Tuning a minibinder against a PadR-like regulator

The target is a PadR-like transcriptional regulator from Actinomycetota, possibly a single domain of it. The binding site spans helices, strands and a glycine-rich loop.

Target sequence: MTNEDRRPVWLRGVLDFCLLALLADGEAYGYELARRLEEHGLGTVPGGSLYPALLRREKLGHLRAEWRAGEGGPGRKYYAITPTGRAALEREAVAWRGFAAGVEATITGVAAR

Starting minibinder, 75 residues: SAEEAEKRFERLIKEGRISEARRFARRLAEELKRRGGIKEELYQILKSVFDNPDASLYALEMAFYEVLEALKEAE

In silico complex, binder last:
């Protein structure tokens, strides 16, 4: 494959932040979260990247998780944001917006050439 | 070890050998259950994923990483 998709490289640093933001809208399980990331144009996220990011936030107390038995199908691990997670999300979103604005300014200057 | 188990599972997934990855994860879960490293209720839920070849790749991966965390705690 000669085409490169840079989104996995860029997403690696912010995946757990994005997942926390998605969970602010309600609880979800892994497949659901992966679908939403794709819908936002962030690319396909393998489970090997998804679970460690969720576990990291769970260990920090930003998420809580529960395995639930399926209704005629396999069980799923559901995640929900905690009050501590919402506070972290709010602070991180402010910091991210400043950082992202810097990146945009940088690449706008390059494109003007 | 947990590190070796993770590398093996990830290699099987990367190579598209999903049925082999599922069987590997199931056997690891069964072994850990026998040792008392996974509570019965959780084990049955994880088993429901490993025993279902139609479970999504995300379901398989999430269940495997749950087994992996239990293995790390047992080491």
């Amino acid at each position: 494959m000669t085409n490169e998709d840079r989104r996995p490289v860029w997403l690696r640093g912010v995946l757990d932040f994005c997942l926390l933001a998605l969970l602010a809208d309600g609880e979800a399980y892994g497949y659901e979260l992966a679908r939403r990331l794709e819908e936002h144009g962030l690319g396909t996220v393998p489970g090997g990247s998804l679970y460690p990011a969720l576990l990291r936030r769970e260990k920090l107390g930003h998420l809580r998780a529960e395995w639930r038995a399926g209704e005629g199908g396999p069980g799923r691990k559901y995640y929900a944001i905690t009050p501590t997670g919402r506070a972290a999300l709010e602070r991180e979103a402010v910091a991210w917006r400043g950082f992202a604005a810097g990146v945009e300014a940088t690449i706008t200057g390059v494109a003007a050439r | 070890s947990a590190e070796e188990a993770e590398k093996r599972f990830e290699r099987l997934i990367k190579e598209g050998r999903i049925s082999e990855a599922r069987r590997f994860a199931r056997r690891l879960a069964e072994e850990l259950k026998r040792r008392g490293g996974i509570k019965e209720e959780l084990y049955q839920i994880l088993k429901s994923v490993f025993d279902n070849p139609d479970a999504s790749l995300y379901a398989l991966e999430m269940a495997f990483y749950e087994v992996l965390e239990a293995l790390k705690e047992a080491e």

All structures and binding outcomes here are computed, not measured. Each variant is built on and compared with the parent sequence, the best design so far. Mutations are always in the binder.

1. Q: What does I45->P do in helix 3?

A: It is predicted to impair binding severely, so the parent sequence stays. Binder I45 rests against target W67 and R68, but the variant cannot be placed reliably on the target. That leaves no new contacts to explain the drop.

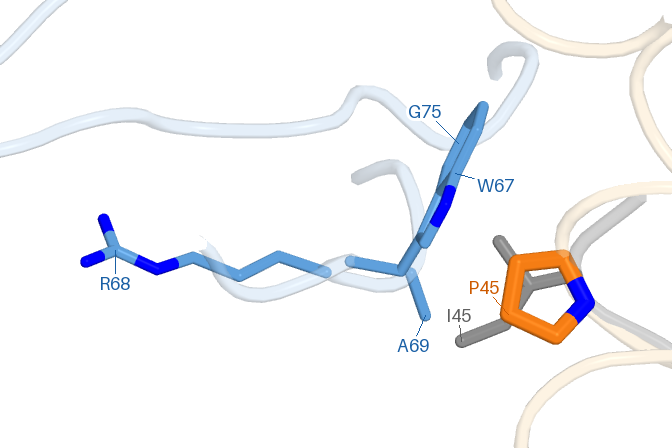
I45->P laid onto the parent's pose near target W67 and R68, with the old side chain gray, the new one orange and target residues blue. The close-ups each come from a single predicted structure, whose polar contacts are dashed; only those that persist from model to model count as bonds in the text.

2. Q: How does E6->R + N52->Y + A59->Q + M62->E fare, spanning helix 1, a loop and helix 4?

A: The calculation favors it, and it becomes the parent sequence. Binder Y52 turns a glancing contact with target P74 into packing, and binder Q59 newly reaches target R76. Binder E62 keeps methionine's contact with target Y51 and trades Y79 for W67 and K77, whose positive charge may suit glutamate. Binder position 6 stays off the interface. No single mutation can be credited.

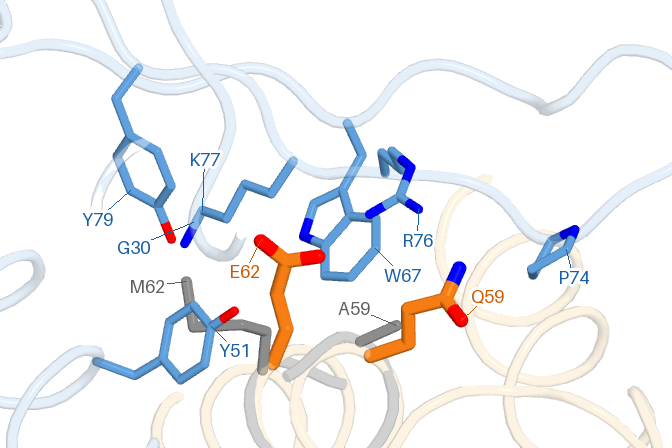
M62->E and A59->Q with target Y51, W67, R76 and K77.

3. Q: What happens when E62->D shortens a side chain in helix 4?

A: The variant is expected to be a weaker binder and is dropped. Aspartate still meets target W67 and K77 and gains a hydrogen bond to Y79, but loses Y51. Binder Y58 also loses its contacts with that tyrosine. The charge is unchanged, so glutamate's reach probably matters.

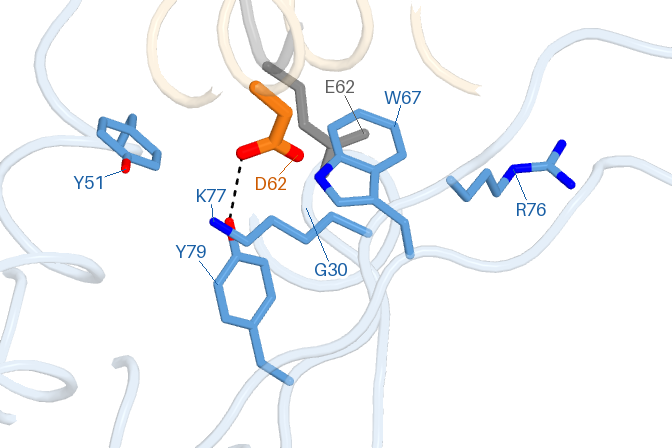
E62->D with target Y51, W67, K77 and Y79.

4. Q: What about reversing a charge late in helix 4 with K72->E?

A: Predicted binding is about the same, and the parent sequence stays. The lysine has no lasting target contact, while glutamate forms a salt bridge with target K59. Exposure to water may make this pair worth little.

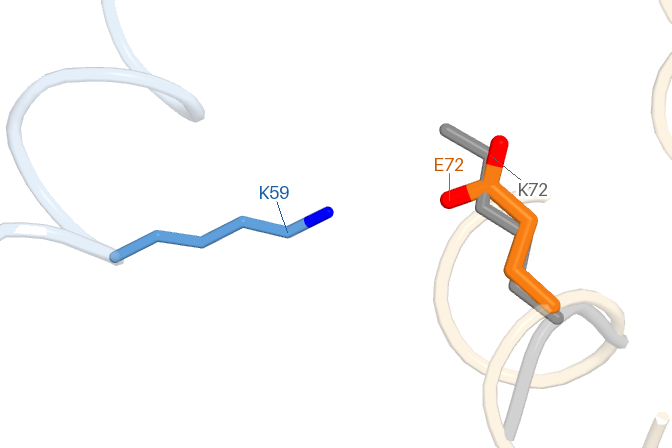
K72->E with target K59.

5. Q: What follows from E61->R + E62->T + A63->K + E66->Y, all in helix 4?

A: This set is strongly disfavored by the calculation and is discarded. No dependable complex emerges. In the parent sequence, binder E61 hydrogen-bonds to the backbone of target G47 and G48, binder E62 lies against target K77, and binder E66 forms a salt bridge with it. Removing these acids while adding positive charge plausibly clashes with this basic patch.

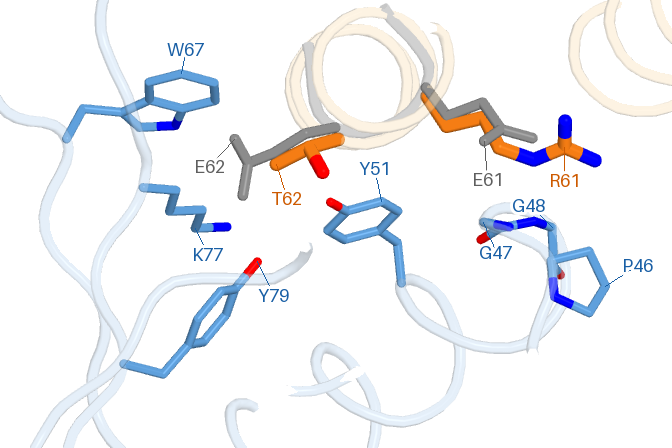
E62->T and E61->R laid onto the parent's pose near target G47, G48, Y51 and K77.

6. Q: Where does I45->P + D54->N + Y58->D + E69->S lead, across helix 3, the loop and helix 4?

A: It is predicted to improve binding and becomes the parent sequence. Binder D58 gives up much of tyrosine's packing, but keeps target Y31 and its own backbone hydrogen bond to target Y51, and adds a salt bridge with target R76. Binder S69 hydrogen-bonds to target K59 in place of a salt bridge, and binder N54 makes no stable contact. Binder P45, so costly alone in variant 1, now packs against target W67, so its effect evidently depends on the surrounding sequence.

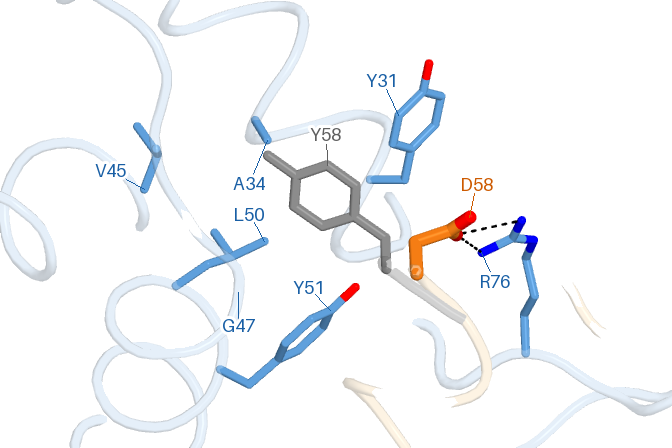
Y58->D with target Y31, Y51 and R76.

7. Q: What if P45->I restores the original residue in helix 3?

A: The reversion is expected to be a weaker binder, so proline stays. Both residues touch target W67. With isoleucine, binder L42 and E66 also pack there, while binder Q59 loses a hydrogen bond to the backbone of target P74. Proline may help position this version of the binder, though the contacts do not settle why.

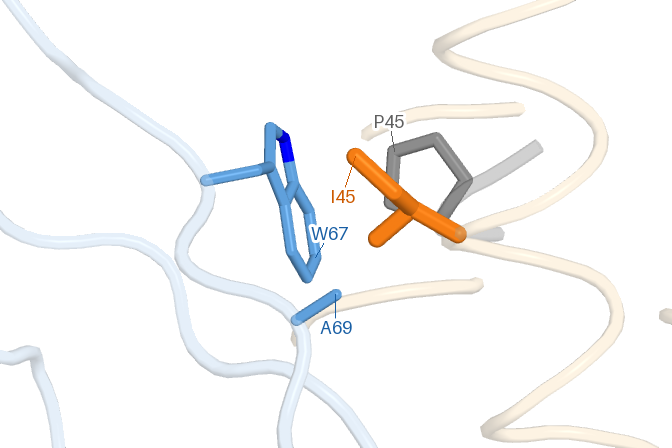
P45->I with target W67 and A69.

8. Q: How does Y52->R + Q59->I + E62->K + Y65->F perform in the loop and helix 4?

A: It is predicted to impair binding greatly and is set aside. The binder docks differently. Its positions 52 and 59 let go of target G73, P74 and R76, and its K62 retains only target Y51. Binder position 65 moves from target G47, G48, Y51 and P52 to A34 and V45. Repulsion between the new lysine and target K77 may contribute.

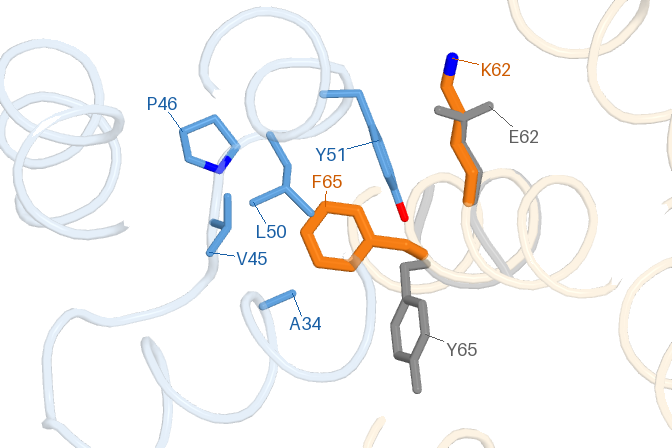
Y65->F and E62->K, with the old binder laid onto the new pose, near target A34, V45 and Y51.

9. Q: What comes of V49->Y + S56->R + A63->F + E66->Y, in helix 3, the loop and helix 4?

A: The variant is expected to be a much weaker binder and is not kept. Binder Y49 loses valine's contact with target P74, and binder F63 finds no steady partner. Binder R56 puts positive charge beside target R76. Binder Y66 packs against target L55 and K77 and hydrogen-bonds to Y79, but sacrifices the K77 salt bridge. Poorer charge matching is one likely cost.

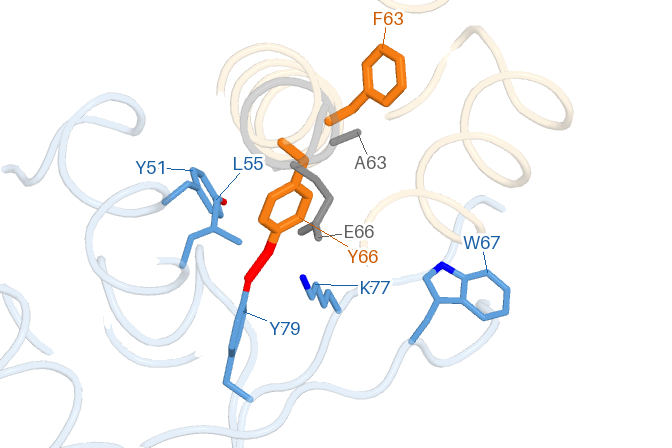
E66->Y and A63->F with target L55, W67, K77 and Y79.

10. Q: What is the effect of P45->M + V49->L + D58->V + Q59->W in helices 3 and 4?

A: The calculation strongly disfavors it, leaving the parent sequence in place. No trustworthy binding mode is found. The replaced residues contact target W67, P74, Y31 and R76, and valine cannot reproduce binder D58's salt bridge. Any of the mutations could be responsible.

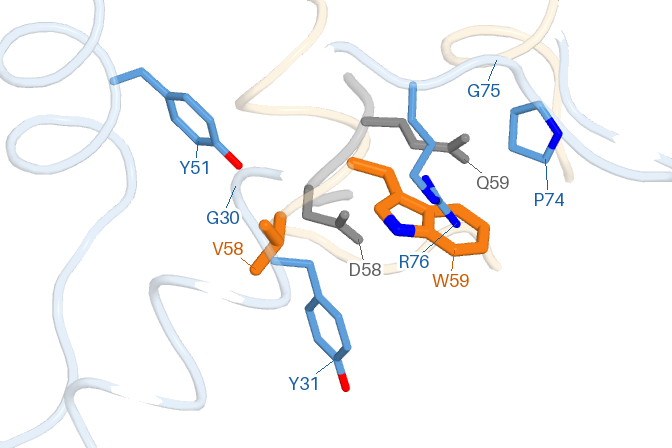
Q59->W and D58->V with target Y31, Y51, P74 and R76.

11. Q: How do the same helices respond to V49->W + E62->Y + Y65->W + E66->M?

A: Predicted binding is severely impaired, and the variant is dropped. Its placement is too uncertain to read contacts from. Both acids beside target K77 are gone, and tryptophans may crowd the surfaces at target P74 and G47/G48 that valine and tyrosine cover.

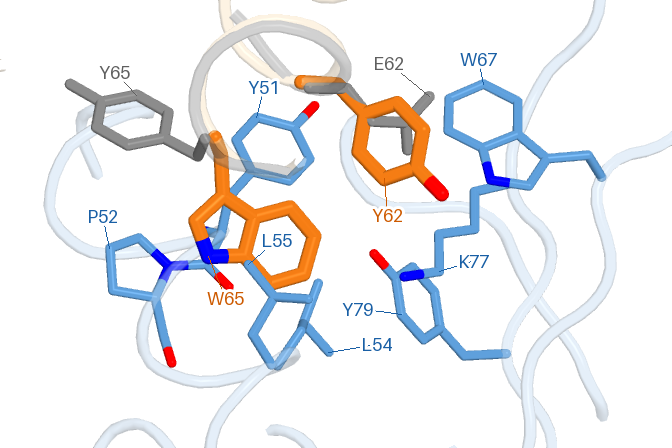
Y65->W and E62->Y laid onto the parent's pose near target Y51, P52, W67 and K77.

12. Q: What does Q59->K do in helix 4?

A: It is disfavored by the calculation, so glutamine stays. Lysine preserves both the hydrogen bond to target P74's backbone and the packing against target R76. It also brings positive charge close to that arginine, making repulsion the likely explanation.

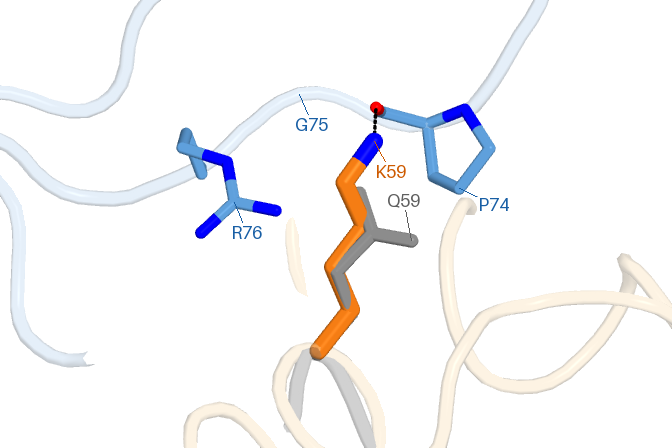
Q59->K with target P74, G75 and R76.

13. Q: Does I18->L in helix 2 make a difference?

A: It is predicted to improve binding and joins the parent sequence. Neither residue makes steady target contact, and binder Q59 loses its hydrogen bond to target P74, so the contacts do not explain the gain. Leucine generally suits helices better than isoleucine and might steady the fold.

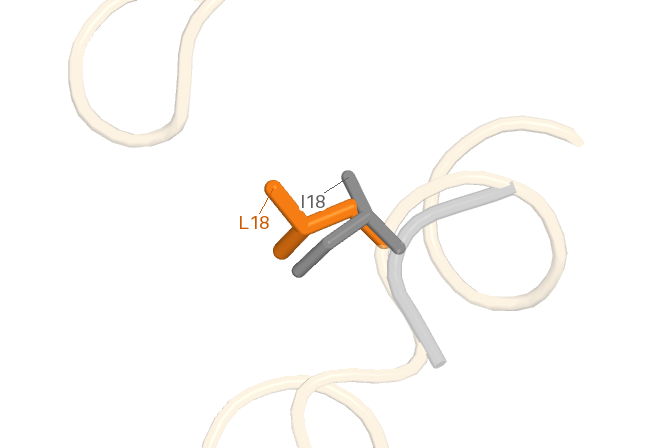
I18->L, with no target residue close enough to be drawn.

14. Q: What results from E10->S + P45->M + E61->M + E66->G, across helices 1, 3 and 4?

A: The variant is expected to be a far weaker binder and is discarded. Binder M45 adds target R68 and A69 to its W67 contact, and binder M61 keeps target G47 and Y51. Binder S10 loses a marginal touch on target G48. Binder G66 forfeits the salt bridge to target K77 and may loosen the helix, while binder Y65 slips off target G47 and G48. These losses seem to outweigh the added packing.

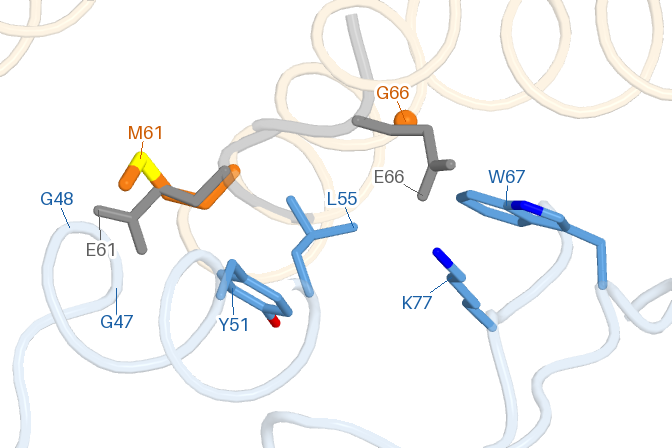
E61->M and E66->G with target G47, G48, Y51 and K77.

15. Q: What happens when D58->E lengthens an acid in helix 4?

A: It is predicted to impair binding, so aspartate remains. Glutamate still touches target Y31, but both the salt bridge to target R76 and the backbone hydrogen bond to target Y51 disappear. The extra carbon apparently misplaces the charge.

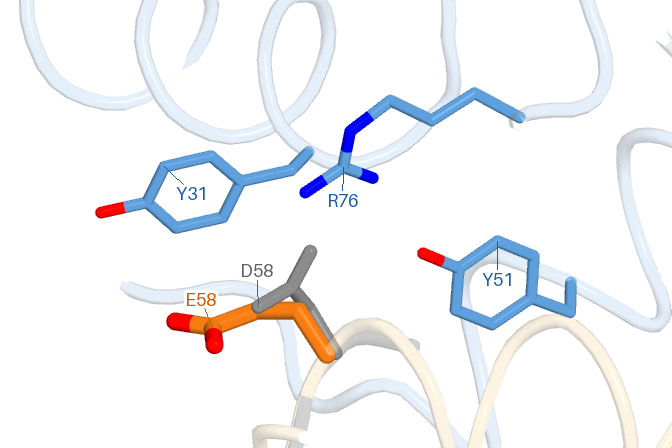
D58->E with target Y31, Y51 and R76.

16. Q: And what does D58->M do at the same spot?

A: The calculation disfavors it, and the parent sequence stands. Methionine packs against target Y31 and Y51 and keeps the backbone hydrogen bond, but cannot form the salt bridge with target R76. Glutamate also loses that bridge, which suggests it matters.

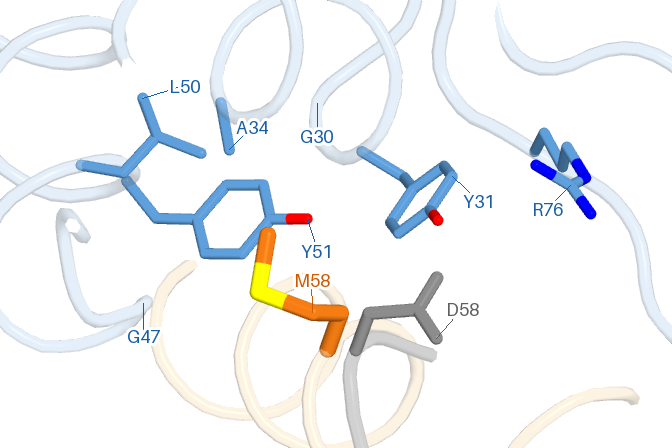
D58->M with target Y31, Y51 and R76.

The best design is variant 13, which also carries the mutations of variants 2 and 6. Its interface is modelled with confidence, and it is expected to be a much stronger binder than the start.

Final sequence: SAEEARKRFERLIKEGRLSEARRFARRLAEELKRRGGIKEELYQPLKSVFDYPNASLDQLEEAFYEVLSALKEAE

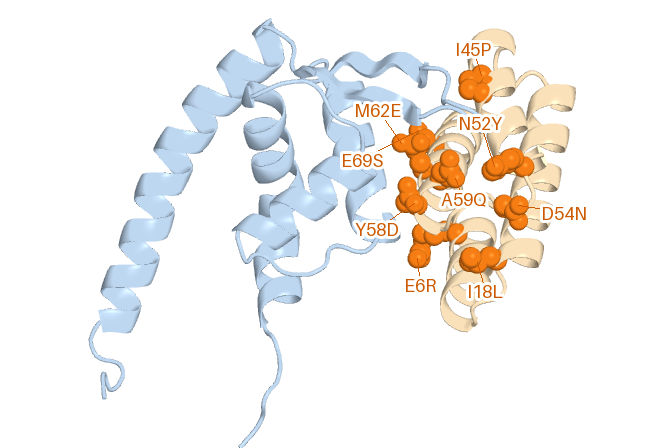
The final complex, with the target pale blue, the binder pale orange and side chains that differ from the start as orange spheres.

The predictions favor well-placed acids on binder helix 4: short D58 for target R76, and longer E62 spanning target Y51, W67 and K77. Binder E66 also pairs with target K77, though it is only changed in groups. Neutral glutamine is preferred to lysine at binder position 59.

Around these charges, binder E61 and Y65 cover the target's G47 and Y51 region, binder P45 and L46 meet target W67, and binder V49 and Y52 meet target P74. Proline is favored only alongside the other retained mutations, and binder L18 helps from outside the interface. The calculations argue against positive charge near target R76 and K77, changing the length of the acids at binder positions 58 and 62, and loading this face with several bulky hydrophobic residues at once.